# Mutations at the interface of a minibinder with a CHC2 zinc finger protein

The binder covered a largely helical surface in the C-terminal half of a CHC2 zinc finger domain-containing protein from *Emergencia timonensis*. This surface mixed aromatic and aliphatic side chains with charged ones, and the 76-residue binder laid two helices across it. All structures and effects on binding were computed, and none was measured.

Target sequence: MNMTAEKITEQVTVPMVLSRYGYSISPKKRIPCPLHSGKDPNFCYTDKVFHCWTCGAKGNVISLTMQLHGITFPQALIRLNTDFGLGLPAQKPTIRERQQLIENKRVLAAFRKWMTEKERLYGGLCVLHRELWRRITAEEADEETVLFQQELEEWLQENIGEVVQPWQI

Starting binder sequence: MKLLKQLLKMLKKNQKMLKKIIKLMKKIGKKIKKGKSKKTTKDYKKLYKLFKKHNKVNPKTIKIIEKLIEKIKKAA

Computed backbone of the complex, before any changes:
Amino acid sequence: MNMTAEKITEQVTVPMVLSRYGYSISPKKRIPCPLHSGKDPNFCYTDKVFHCWTCGAKGNVISLTMQLHGITFPQALIRLNTDFGLGLPAQKPTIRERQQLIENKRVLAAFRKWMTEKERLYGGLCVLHRELWRRITAEEADEETVLFQQELEEWLQENIGEVVQPWQI
Amino acid sequence: MKLLKQLLKMLKKNQKMLKKIIKLMKKIGKKIKKGKSKKTTKDYKKLYKLFKKHNKVNPKTIKIIEKLIEKIKKAA
Repeated sequence: MNMTAEKITEQVTVPMVLSRYGYSISPKKRIPCPLHSGKDPNFCYTDKVFHCWTCGAKGNVISLTMQLHGITFPQALIRLNTDFGLGLPAQKPTIRERQQLIENKRVLAAFRKWMTEKERLYGGLCVLHRELWRRITAEEADEETVLFQQELEEWLQENIGEVVQPWQI
Repeated sequence: MKLLKQLLKMLKKNQKMLKKIIKLMKKIGKKIKKGKSKKTTKDYKKLYKLFKKHNKVNPKTIKIIEKLIEKIKKAA
């Protein structure tokens, strides 16, 4: 049943979704991505669609709502209909759908904590790499430190900018 | 330095856990794309457990990183 989805996409824009759920918008229509923890403004949008050039997330207002909240397509329709007061026909969630919503909320909370901790870890390792580099270039570091800094650089390169959205469609 | 070796071990474990999380996320995404979203409940439960496990380890790793940075700055 996609008539409700069509009406939602006609009435709700990407900036409206971002603002409604506490995210920044920009006159340049580029912001740091709300779906991964990067600071670069690589999340681009129009009124109808979004695309993050870093993590590859893309879609419309419904899929954005799905990905922001870790919820299914039917749950996103209900969420948008309710949150924007659209008054569109909607079925109440079943018991199974409510249980799935609770589980998705737990997974989303754990995922957001994981993204935050991953960003903190990566940032801390970048600082460490820089401080070790200073000591190495000043010839104040032993061989073990130099070898570690090489391993750290490889780890940073392998893990740079990687973002996964478990509800990407 | 002992902390450097400890941190390297923790990073290698971190990489293993990260790969498991990413693989499972991709599996869930494939099921959703194929319209098999009803068959993802067990995968979401497993993913939650992996996130929790990783979220317990990361603060310990961050503390080690902070100690190392502090020691290096003091030695300068």

Each mutant was made from, and compared with, the best binder so far, called the working design. Mutations refer to the binder, and the residues they contacted belong to the target.

## The target helix from Arg96 to Trp114

The first mutation, H54S, replaced a helix 2 histidine that packed on the target's Trp114 and hydrogen-bonded to it. By the model, the mutant was more likely to bind, and it became the working design. Ser54 kept the hydrogen bond without the packing, suggesting that a small polar group fitted beside the indole more easily than a ring.

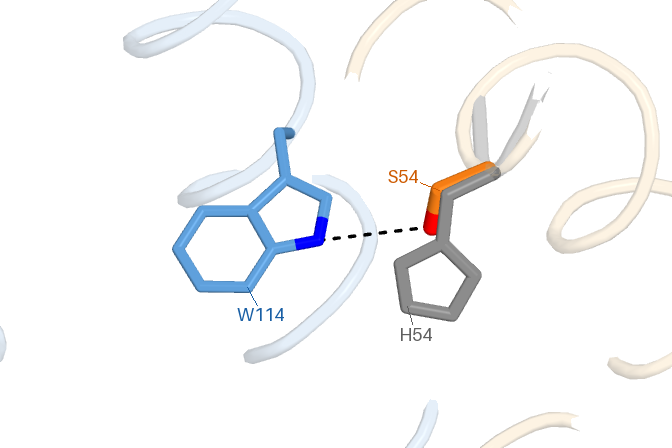
H54S beside target Trp114, with the old side chain in gray, the new one in orange and target residues in blue. Dashes in these pictures mark polar contacts in a single prediction; the discussion ignores those that don't recur across predictions.

L7Y and N55M came together. Binder Leu7, in helix 1, had packed on Phe148, while Asn55, in helix 2, had packed on Lys113 and Trp114 and hydrogen-bonded to the backbone of Ala110 and Trp114. Predicted binding became far less likely, and the pair was dropped. The binder could not be placed reliably. Tyrosine's bulk or the loss of the amide may have been responsible.

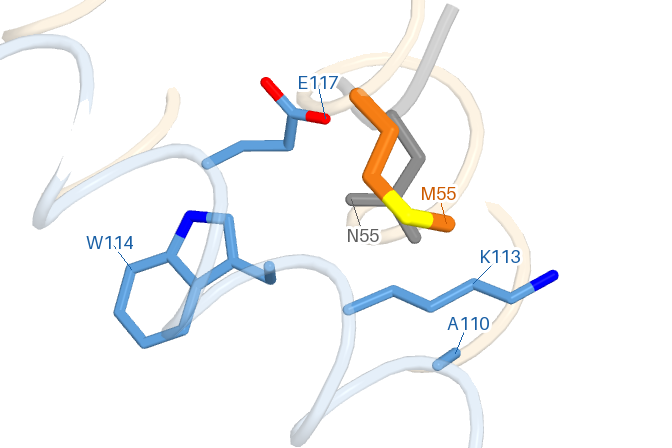
N55M with target Ala110, Lys113, Trp114 and Glu117.

T41S shortened a helix 2 threonine that had no consistent contact with the target. The modelled likelihood of binding stayed about the same, and threonine was retained. Serine made no steady contact either, so the missing methyl group probably mattered little.

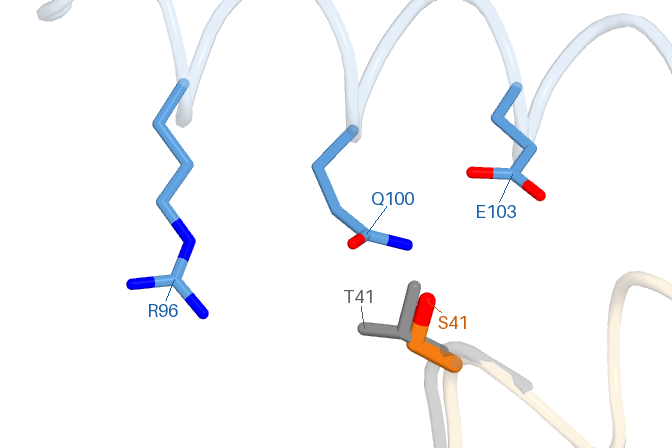
T41S with target Arg96, Gln100 and Glu103.

F51M exchanged a helix 2 phenylalanine that packed on the target's Ala110, Phe111 and Trp114. This mutant was far less likely to bind, by the model, and was discarded. Methionine still touched Ala110 and Phe111 but lost Trp114. A flexible chain was probably a poor substitute for a broad, rigid ring between two aromatic residues.

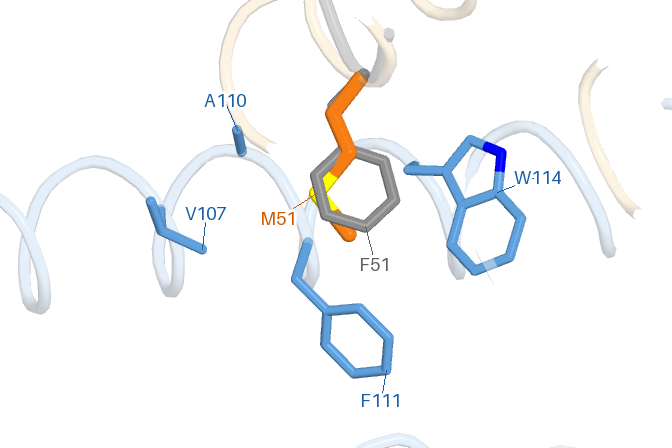
F51M with target Val107, Ala110, Phe111 and Trp114.

T41I put a hydrophobic side chain in place of the same unengaged threonine. The prediction was essentially unchanged, so the working design stood. Ile41 packed on the target's Arg96, and binder Tyr44 and Lys45 gained contacts with Asn104 and Glu103. These additions, on a polar and probably exposed edge, apparently counted for little.

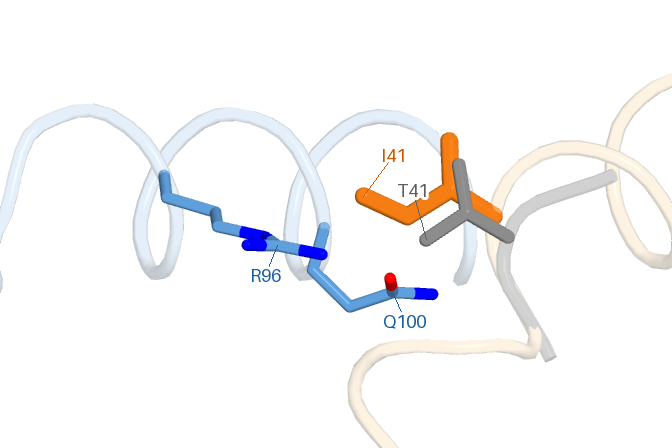
T41I with target Arg96 and Gln100.

## Around Trp155, Leu125 and Phe148

L11S and G29L both altered helix 1. Binder Leu11 had packed on Leu125 and Trp155 and made a backbone hydrogen bond to Trp155, while Gly29 had shared a backbone hydrogen bond with Pro166. The model rated the mutant far less likely to bind, and neither mutation was kept. No dependable arrangement of the complex emerged. Serine may have left a hydrophobic patch unfilled, or leucine may have crowded the close approach to Pro166.

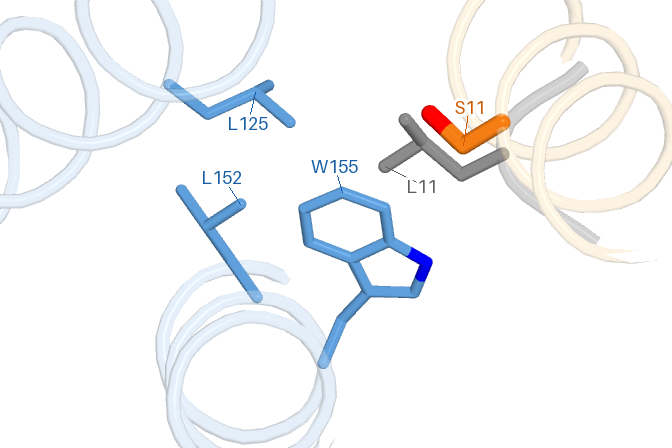
L11S with target Leu125, Leu152 and Trp155.

N55T and I65T introduced two threonines into helix 2. Binder Asn55 had made the backbone bonds and packing described above, and Ile65 had lain against Leu121, Gly124 and Leu125. Binding was predicted to be about as likely as before, and the pair was not adopted. Thr55 touched only Lys113, while Thr65 traded Leu121 for Leu128, its branched shape perhaps standing in for isoleucine. The backbone bonds of Asn55 thus seemed dispensable, although new hydrogen bonds from binder Gln15 and Asn58 may have compensated.

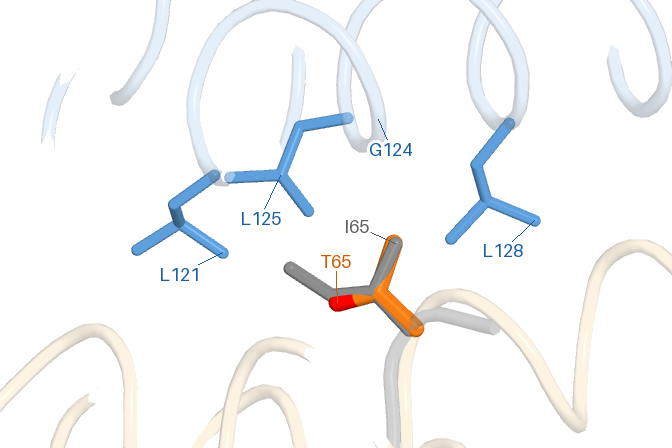
I65T with target Leu121, Gly124, Leu125 and Leu128.

L4Q and P59K replaced a helix 1 leucine that packed on Phe148 and a helix 2 proline that only grazed Glu117. The mutant was more likely to bind, by the model, and became the working design, with Ser54 retained. Gln4 still packed on Phe148, and Lys59 lay against Glu117. Binder Gln15 gained hydrogen bonds to Trp155 and Asn159, while Asn55 gave up its backbone bonds and shifted from Lys113 to Glu117. Lysine may have regularized the helix and complemented the glutamate's charge, but neither mutation was tested alone.

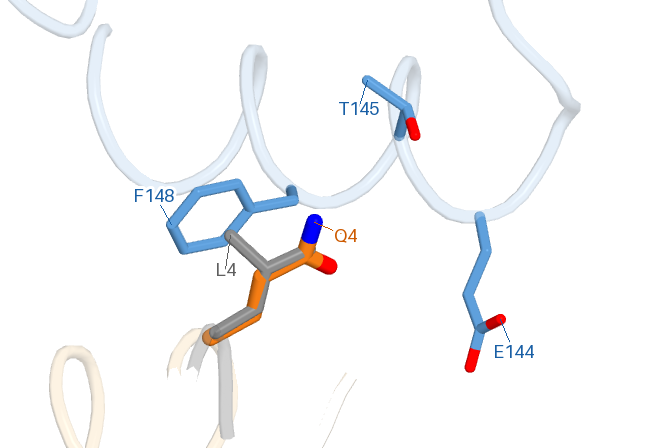
L4Q with target Glu144, Thr145 and Phe148.

## The two ends of helix 2

T41I was tried again in this new background, where binder Thr41 hydrogen-bonded to the target's Gln100. The computed likelihood of binding hardly moved, and threonine stayed. Ile41 packed on Gln100, and the binder's neighbouring Thr40 took up a hydrogen bond to it, possibly offsetting the one lost.

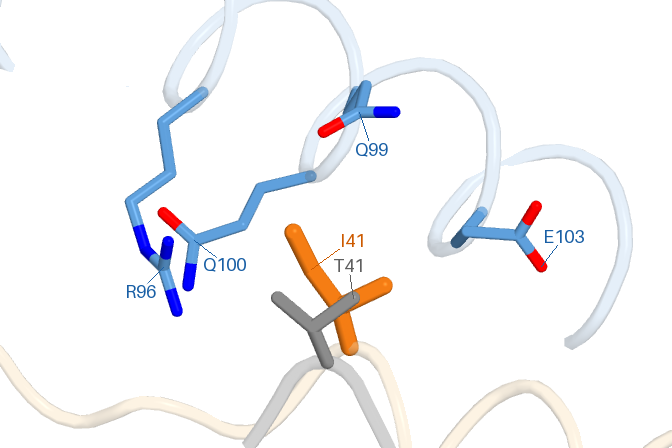
T41I with target Arg96, Gln99, Gln100 and Glu103.

I69W enlarged a residue late in helix 2 that packed on the target's Val127 and Leu128. The model judged this mutant less likely to bind, and it was set aside. Tryptophan kept both contacts and reached Glu131, but binder Ile65 lost its contact with Leu128. The large ring may have disturbed the close fit between the helices.

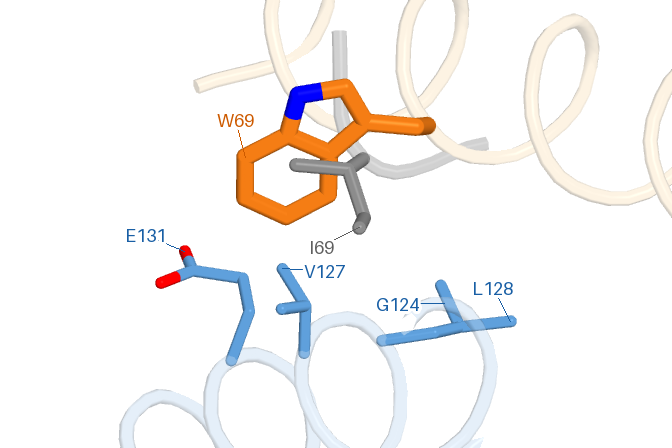
I69W with target Gly124, Val127, Leu128 and Glu131.

## Helix 1 near Lys118 and Asn159

L18I changed the branching of a helix 1 residue that packed on the target's Trp114 and Lys118. The mutant was about equally likely to bind, by the model, and was not carried forward. Isoleucine kept both contacts, so similar hydrophobic bulk seemed sufficient. Binder Gln15 lost its hydrogen bonds at no evident cost.

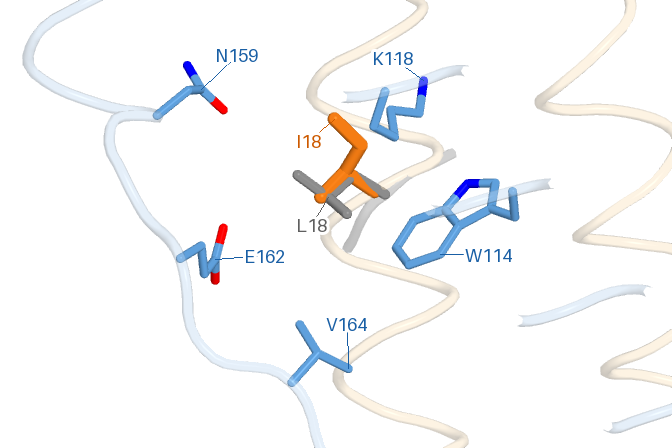
L18I with target Trp114, Lys118, Asn159, Glu162 and Val164.

Q15S and I32M were combined in helix 1. Binder Gln15 had hydrogen-bonded to Trp155 and Asn159, and Ile32 had just brushed Gly70. No real difference in predicted binding followed, and the working design remained. Serine kept both hydrogen bonds, while methionine only skimmed Ile71 and Trp167, so each position probably retained much the same role.

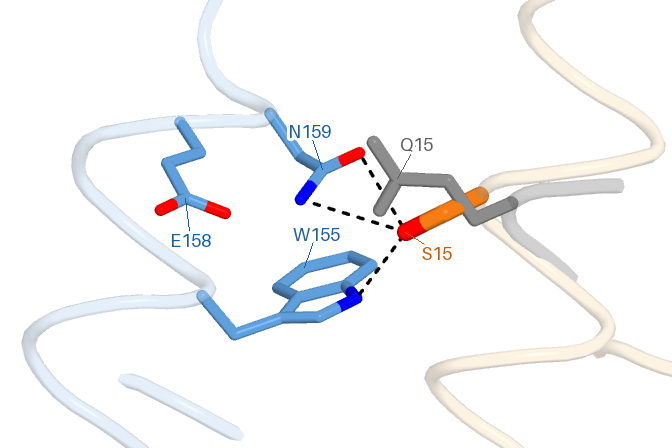
Q15S with target Trp155, Glu158 and Asn159.

## Charged and polar residues facing helix 2

K73R replaced a lysine near the binder's C-terminus that made marginal contact with the target's Glu131. The modelled chance of binding held level, and lysine was kept. Arginine packed on Glu131 and formed a salt bridge, while binder Gln15 lost its hydrogen bonds. An exposed ion pair competes with water, which may explain the lack of gain.

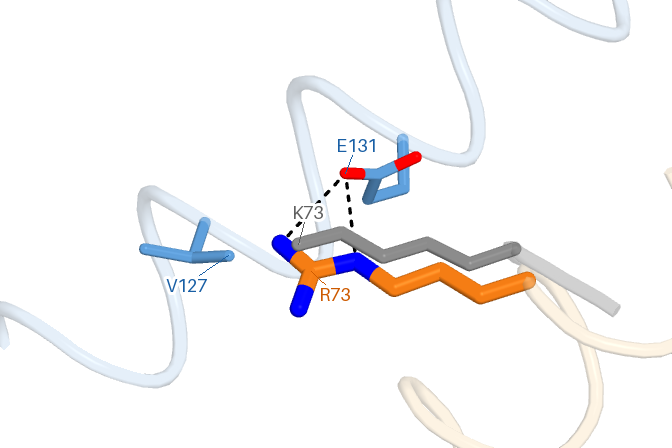
K73R with target Val127 and Glu131.

K45R and E66I altered two helix 2 residues: Lys45 scarcely reached the target's Glu103, and Glu66 had no regular partner. By the model, the mutant was about as likely to bind, and it was not retained. Arg45 remained at the fringe of Glu103 and Ile66 made no steady contact, consistent with both lying outside the main interface.

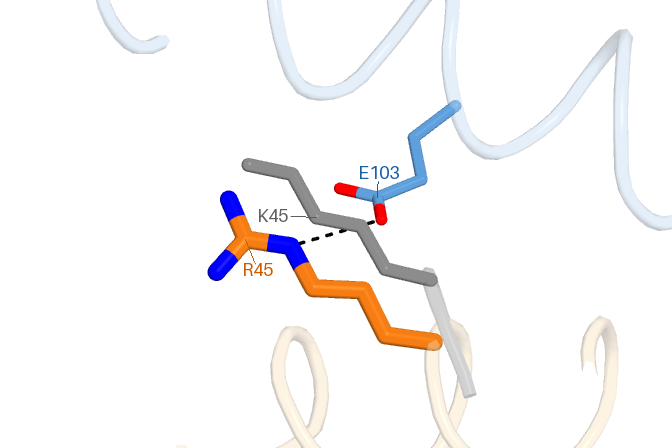
K45R with target Glu103.

Y44Q removed a helix 2 tyrosine that packed on the target's Val107 and Trp167 and hydrogen-bonded to the backbone of Gly70. Predicted binding was little affected, and tyrosine stayed. Glutamine still packed on Trp167 and hydrogen-bonded to Asn104 instead, suggesting that this partly polar site did not require a ring.

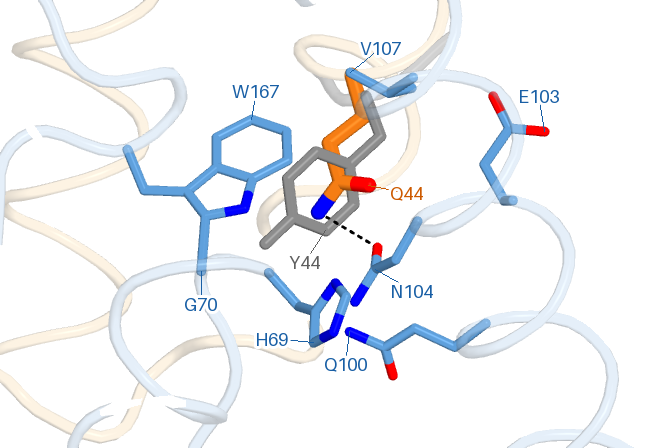
Y44Q with target Gly70, Asn104, Val107 and Trp167 among the surrounding residues.

N58H replaced a helix 2 asparagine in loose contact with the target's Trp114, Glu117, Lys118 and Leu121. The model found binding about equally likely, so the mutation was not adopted. Histidine packed on all of these residues, and the contacts did not explain why this brought no gain.

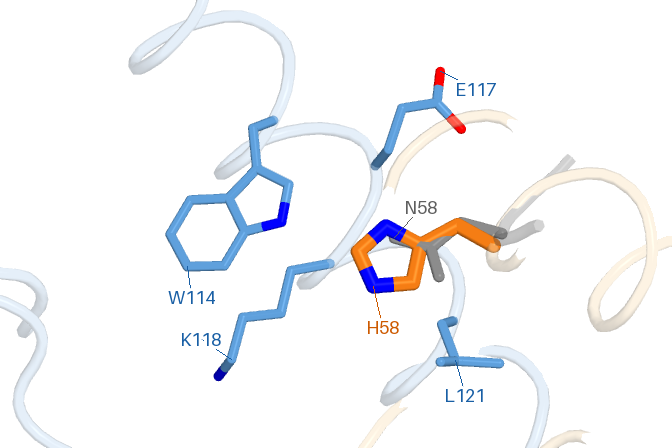
N58H with target Trp114, Glu117, Lys118 and Leu121.

N58S shortened the same loosely engaged asparagine. The predicted likelihood of binding was again much the same, and asparagine remained. Serine hydrogen-bonded to the target's Lys118. Together with the histidine mutant, this suggested that the position accepted polar side chains of varied size.

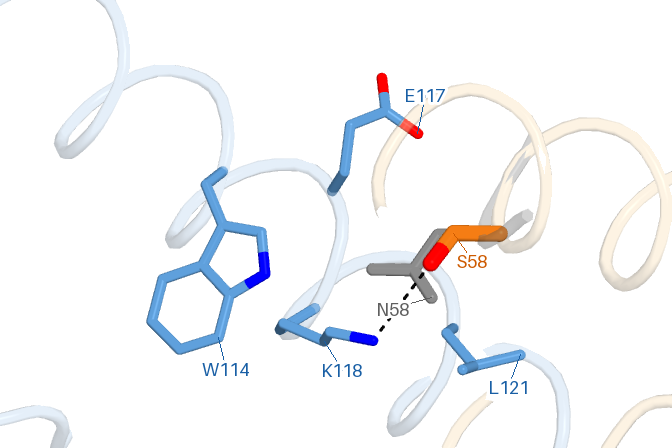
N58S with target Trp114, Glu117, Lys118 and Leu121.

## The complete interface

The best design carried L4Q, H54S and P59K. By the model, it was far more likely to bind than the starting design, and its interface was predicted with confidence.

Final binder sequence: MKLQKQLLKMLKKNQKMLKKIIKLMKKIGKKIKKGKSKKTTKDYKKLYKLFKKSNKVNKKTIKIIEKLIEKIKKAA

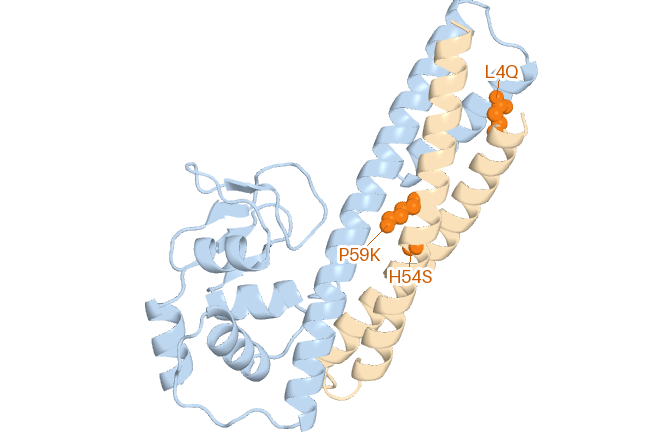
The final complex, with the target in pale blue, the binder in pale orange and side chains that differ from the start as orange spheres.

The predictions favored a hydrophobic core built around the target's Phe111 and Trp114. The clearest preferences were for an aromatic ring at binder position 51 and a small hydrogen-bonding residue at 54, with leucine or isoleucine suitable at 18. Further along, binder Leu7, Leu8 and Leu11 covered the patch formed by Phe148, Trp155 and Leu125, while Ile62, Ile65, Leu68, Ile69 and Ile72 followed the target helix from Arg120 to Arg135. Several of these were never varied, so their importance was inferred from contacts alone. Gln4 and Lys59 were favored as a pair.

The predictions argued against methionine at binder position 51, tryptophan at 69, and the pairs L7Y with N55M and L11S with G29L, whose members were not separated. Positions 15, 32, 41, 44, 45, 58, 66 and 73 tolerated the replacements tried, and extra contacts there brought no predicted gain. Overall, the model favored a snug aromatic and aliphatic core over added bulk or more contacts at its rim.